Scientist: The target is the sulfur carrier subunit of molybdopterin synthase from Flavobacterium, and the binder is a helical minibinder of 91 residues.

The target sequence is MTIQIFGNLNDVVNKPFAVTYPVSVGAFKAILLQHFPELRSMSFQIAIDRQMNEDETLLLTENNEIALLPPFSGG

The starting design is SDDAGLTAAEIERLLSNAGSTAELKRVKRILRERFRDNPHLREFEDDARKALRAVDRAKSPRARRRLRRDAKTHLEYYLLVAREIERRAAQ

Where does the binder sit?

Colleague: Its third and fourth helices lie against a surface that includes target strand residues F6, Q45, E65, A67 and L69, loop residues G7, R50, M52 and P70 through S73, and N8 in a helix. Every structure and binding outcome here is computed, and none is measured.

Scientist: What does D47N do, in the binder's third helix?

Colleague: It is predicted to be severely damaging. D47 hydrogen bonds to the backbone of target G7, whereas asparagine loses that bond and only grazes F6. Binder E43 shifts its own backbone bond from target N8 to G7. The shape hardly changes, so I infer that the charged carboxylate, a strong acceptor, matters here.

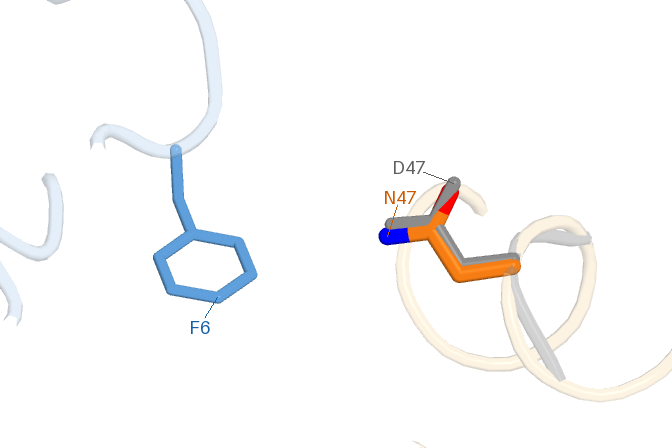
D47N near target F6, with the old binder laid onto the new pose, the old side chain in gray, the new one in orange and the target in blue. These views use one predicted model apiece and draw its polar contacts as dashes; the text follows the consensus of the predictions, so the two can differ.

Scientist: And E43Q, a turn earlier in that helix?

Colleague: That change is predicted to be advantageous, and the variant becomes the reference, the best design so far. Like glutamate, glutamine rests against target G7, N8 and P70 and hydrogen bonds to the N8 backbone. The contacts don't explain the gain, though a neutral amide may be easier to shield from water than a charge.

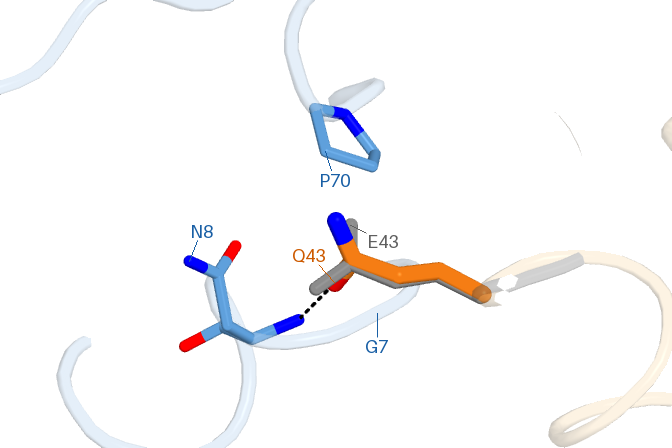
E43Q beside target G7, N8 and P70.

Scientist: What about E10Q, in the first helix?

Colleague: It is predicted to be tolerated, with no real gain, so it isn't kept. Neither side chain has a lasting contact with the target, which probably makes the charge here unimportant.

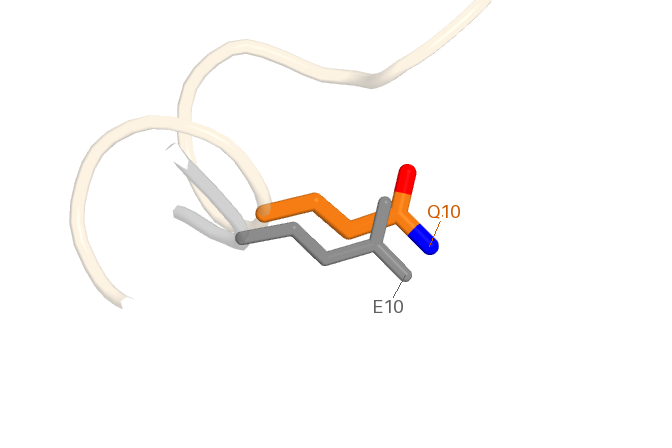
E10Q, with no target residue close enough to be drawn.

Scientist: How does E84K fare in the fourth helix?

Colleague: The prediction is that it's damaging. Lysine lies against target M52 and F72 just as glutamate does, so the contacts offer no explanation. The reversed charge may be responsible, but that is a guess.

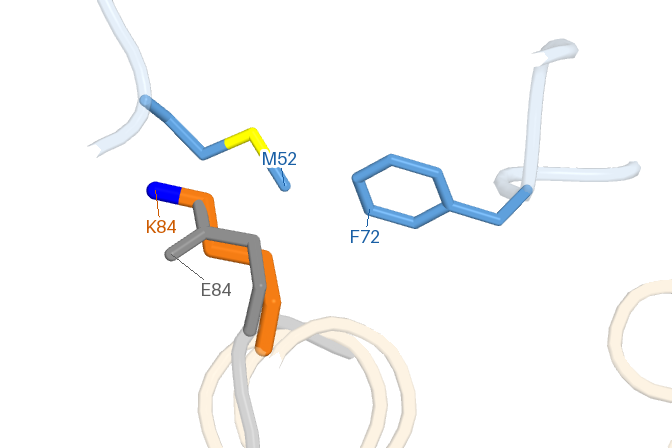
E84K next to target M52 and F72.

Scientist: What happens with F44I, in the third helix?

Colleague: It is predicted to be tolerated, and the reference stands. The phenylalanine ring nestles among target F6, L69 and P70. Isoleucine gives up L69 but still reaches the others, while binder R88 gains a salt bridge to target E54. A smaller hydrophobic side chain seems adequate.

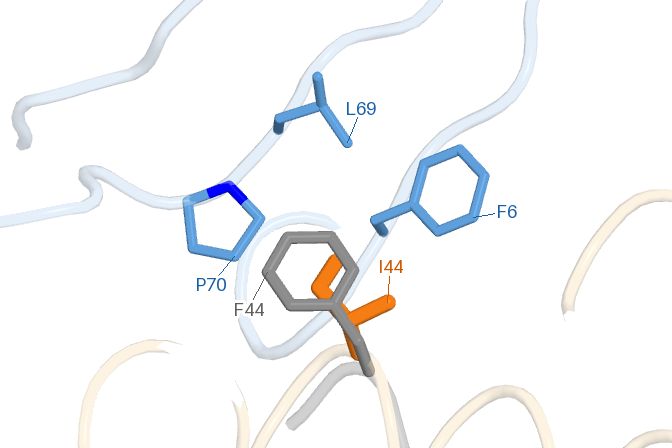
F44I with target F6, L69 and P70.

Scientist: Suppose position 43 takes a lysine, Q43K?

Colleague: That is predicted to be highly damaging. Lysine stays against target P70 but leaves G7 and N8, bonding to the backbone of P71 instead. Its tip can only donate hydrogen bonds, and the new bond apparently doesn't replace glutamine's fit against N8.

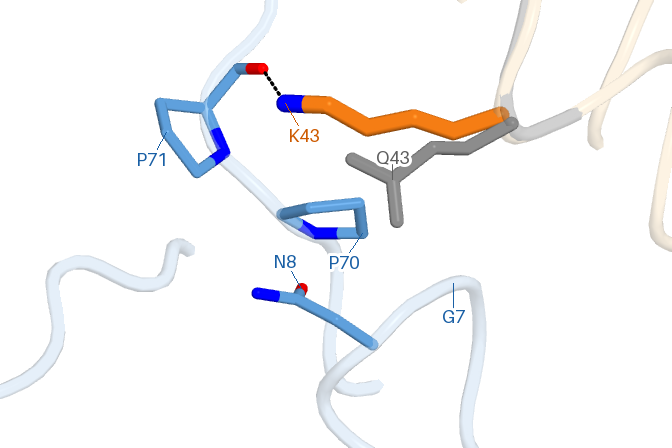
Q43K among target G7, N8, P70 and P71.

Scientist: And H74T, in the fourth helix?

Colleague: This change is predicted to be tolerated, without improving on the reference. Histidine leans on target F6, and the shorter threonine just brushes it. That contact seems to contribute little.

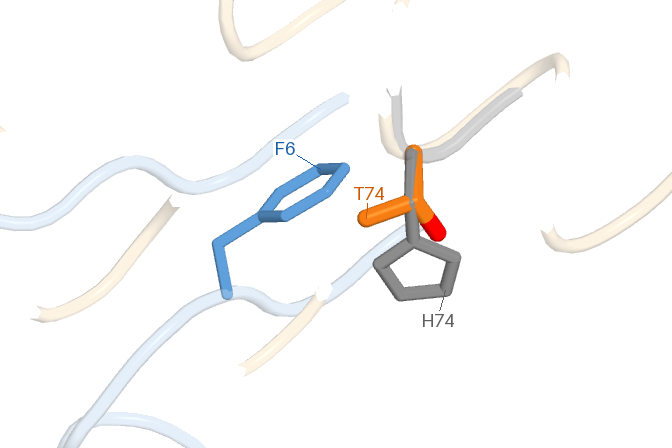
H74T near target F6.

Scientist: What does E76K do, further along that helix?

Colleague: It is predicted to be severely damaging. E76 forms a salt bridge with target R50, and lysine puts a positive charge beside that arginine instead. Binder Y77 also loses its hydrogen bond to R50. Binder L80 gains contact with target M52, but that seems poor compensation for turning attraction into repulsion.

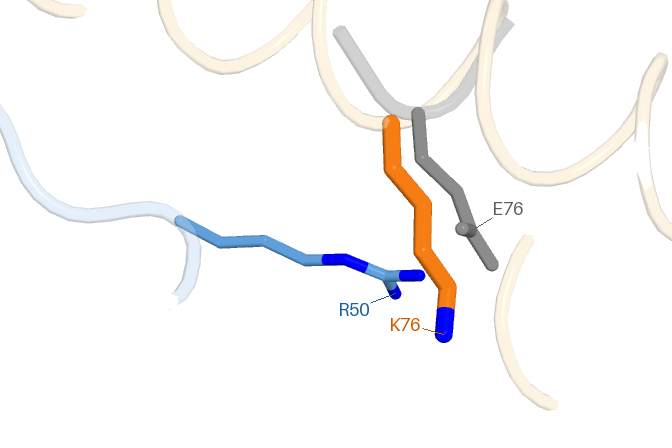
E76K beside target R50.

Scientist: How about a larger ring at 44, F44W?

Colleague: Tryptophan is predicted to be tolerated, though it isn't carried forward. It keeps target F6 and L69 and loses P70. Binder Q43 loses G7, P70 and its bond to the N8 backbone, while binder H40 gains a bond to the backbone of target F72. The interface seems able to rearrange around a larger hydrophobic group.

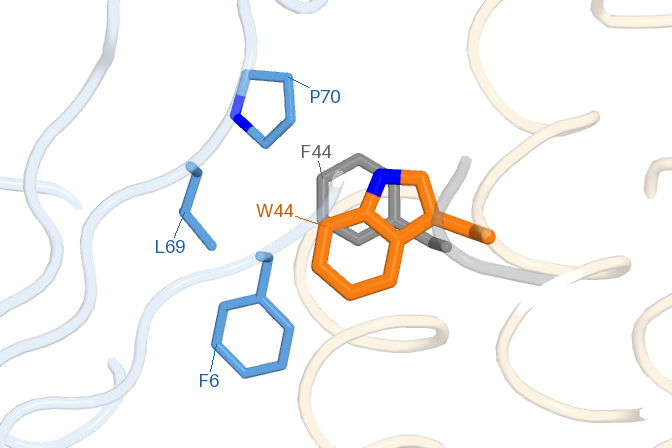
F44W with target F6, L69 and P70.

Scientist: What does histidine do in Q43H?

Colleague: It is predicted to be damaging. Histidine still touches target G7, N8 and P70, but the hydrogen bond to the N8 backbone is gone. A rigid ring probably cannot place its polar atoms where flexible glutamine does.

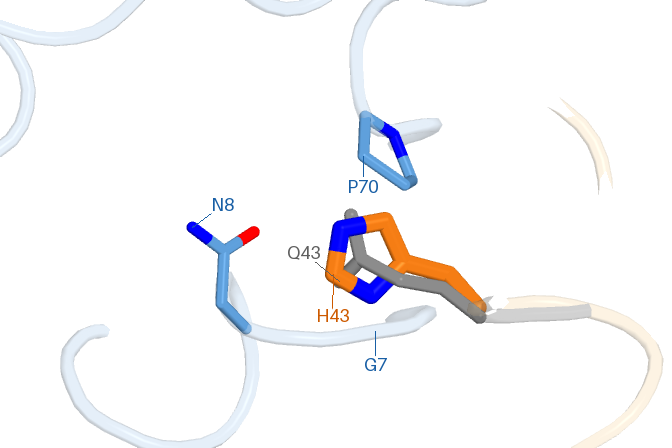
Q43H beside target G7, N8 and P70.

Scientist: And Y77G, in the fourth helix?

Colleague: The change is predicted to be extremely damaging. Tyrosine lies across target F6, R50, E65 and A67 and hydrogen bonds to R50 and E65. With glycine, the binder has no reliable modelled placement, so I can't describe new contacts. Losing both the ring and its hydroxyl presumably removes an anchor, and glycine may also weaken the helix.

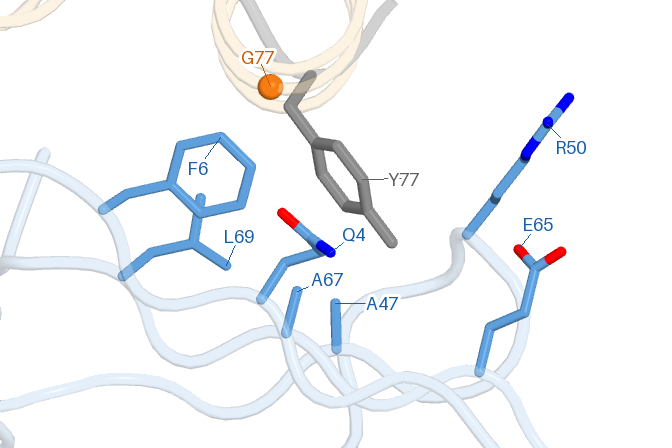
Y77G with target Q4, F6, A47, R50, E65, A67 and L69.

Scientist: What if position 76 is uncharged, as in E76L?

Colleague: That is predicted to be very damaging. Leucine only skims target R50, the salt bridge disappears, and binder Y77 again loses its bond to R50. So repulsion alone can't account for the lysine result. Glutamate probably both attracts the arginine and holds it where the tyrosine can reach it.

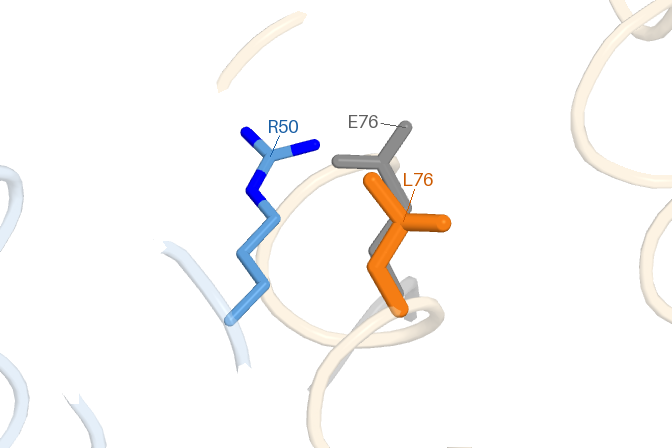
E76L beside target R50.

Scientist: What comes of H40G, in the third helix?

Colleague: It is predicted to be advantageous, and this variant, carrying E43Q and H40G, becomes the reference. In the previous reference, histidine touches target F72 and S73 and bonds to the S73 backbone. Glycine makes only glancing contact with P71 and F72. Lost contacts don't explain a gain, but perhaps the histidine crowds the target's tail.

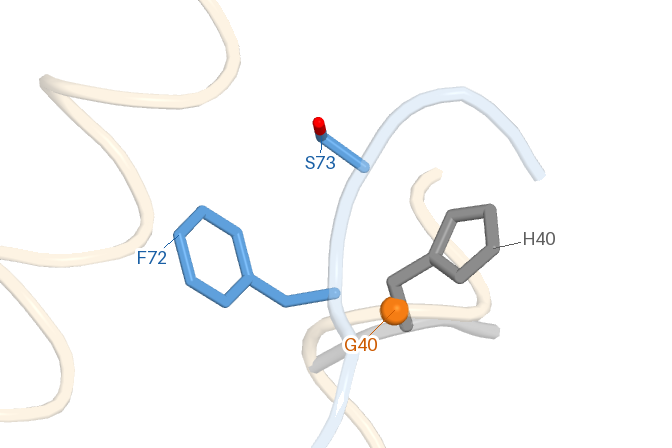
H40G near target F72 and S73.

Scientist: And V81F, in the fourth helix?

Colleague: It is predicted to be severely damaging. Valine touches target F72, and phenylalanine reaches M52 and L69 as well, but binder R88 loses its hydrogen bond to target Q45. I infer that the ring is too bulky for the space and disturbs the surrounding fit despite its extra contacts.

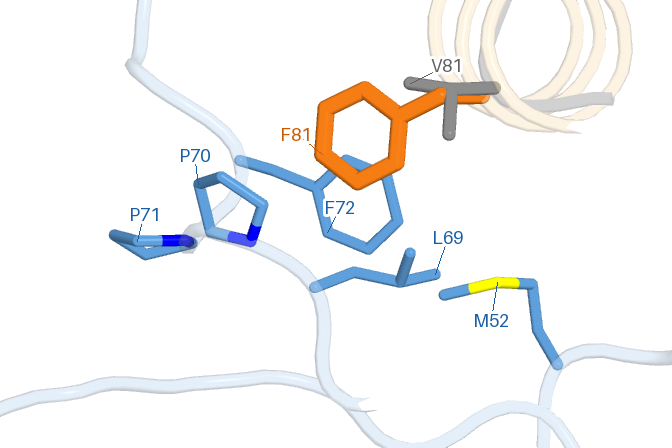
V81F among target M52, L69, P70, P71 and F72.

Scientist: How does threonine do in D47T?

Colleague: The variant is predicted to be highly damaging. Threonine sits against target F6 but lacks aspartate's bond to the G7 backbone. Asparagine loses the same bond, which suggests that being small and polar isn't enough and the carboxylate is needed.

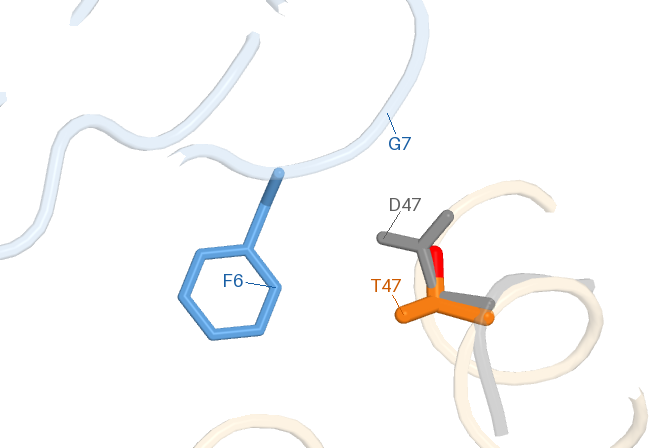
D47T near target F6 and G7.

Scientist: What about F44N?

Colleague: That change is predicted to be very damaging. Phenylalanine's contacts with target F6, L69 and P70 vanish, and asparagine makes no persistent ones of its own. Since isoleucine and tryptophan are both accepted, this patch seems to need hydrophobic bulk more than an exact shape.

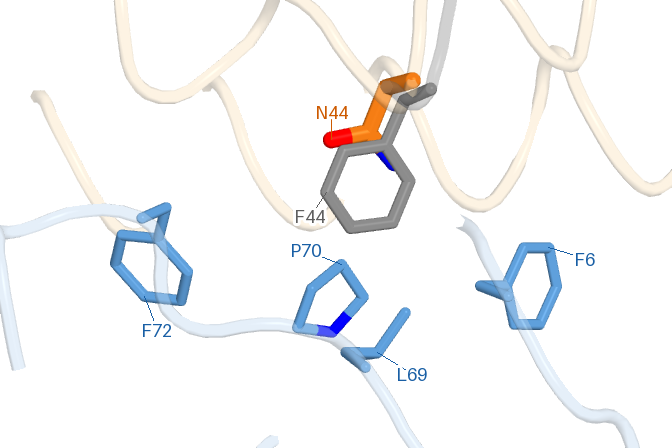
F44N with target F6, L69, P70 and F72.

Scientist: And leucine in Q43L?

Colleague: It is predicted to be damaging. Leucine keeps target G7 and P70 but loses N8, and it has no polar group to make the backbone bond. Lysine and histidine also lack that bond, so it probably helps, although the F44W variant gets by without it.

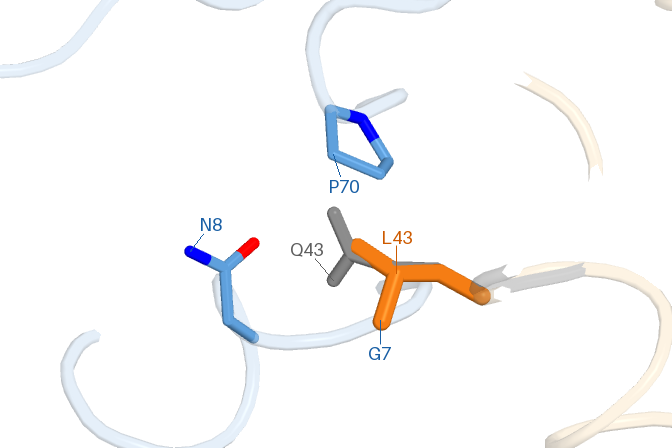
Q43L beside target G7, N8 and P70.

Scientist: What does Y77L do?

Colleague: Leucine there is predicted to be severely damaging. As with glycine, the binder's position on the target becomes too uncertain to read contacts from. Leucine is hydrophobic and suits helices, so the likely problem is losing tyrosine's broad ring or its bonds to target R50 and E65. These variants don't separate the two.

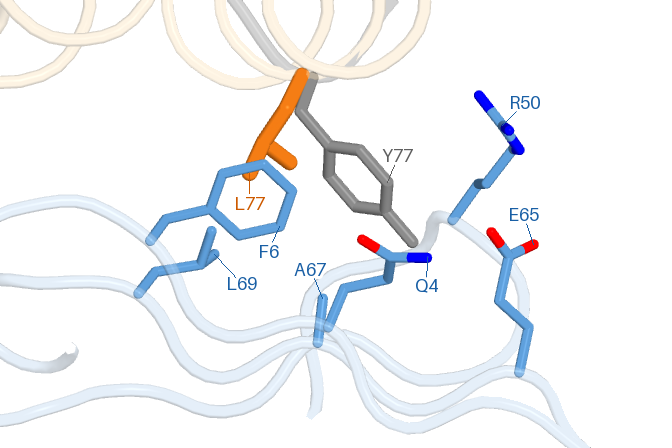
Y77L with target Q4, F6, R50, E65, A67 and L69.

Scientist: Which design is best overall?

Colleague: The one with E43Q and H40G. It is predicted to be a large improvement on the start, and its interface is modelled with confidence.

Its sequence is SDDAGLTAAEIERLLSNAGSTAELKRVKRILRERFRDNPGLRQFEDDARKALRAVDRAKSPRARRRLRRDAKTHLEYYLLVAREIERRAAQ

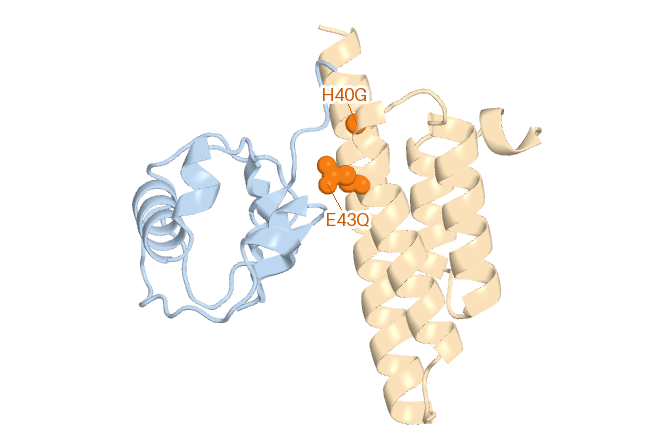
The whole final complex, with the target in pale blue, the binder in pale orange and the side chains that differ from the start as orange spheres.

Scientist: So what does this target want from a binder?

Colleague: On the binder's fourth helix, the predictions favor tyrosine at 77, spanning target F6 and A67 and bonding to R50 and E65, with glutamate at 76 pairing with R50. On the third helix, they favor aspartate at 47 for the target's G7 backbone, glutamine at 43 for its N8 backbone, and a sizeable hydrophobic side chain at 44 against F6.

Around target F72, they prefer glycine to histidine at binder position 40, valine to phenylalanine at 81, and glutamate to lysine at 84. Binder L80, I85 and R88 also touch the target but are untested, while 10 and 74 accept the changes tried. The predictions argue against lysine at 43, 76 or 84, a small polar residue at 44, extra bulk at 81, and giving up the tyrosine at 77 or the carboxylates at 47 and 76.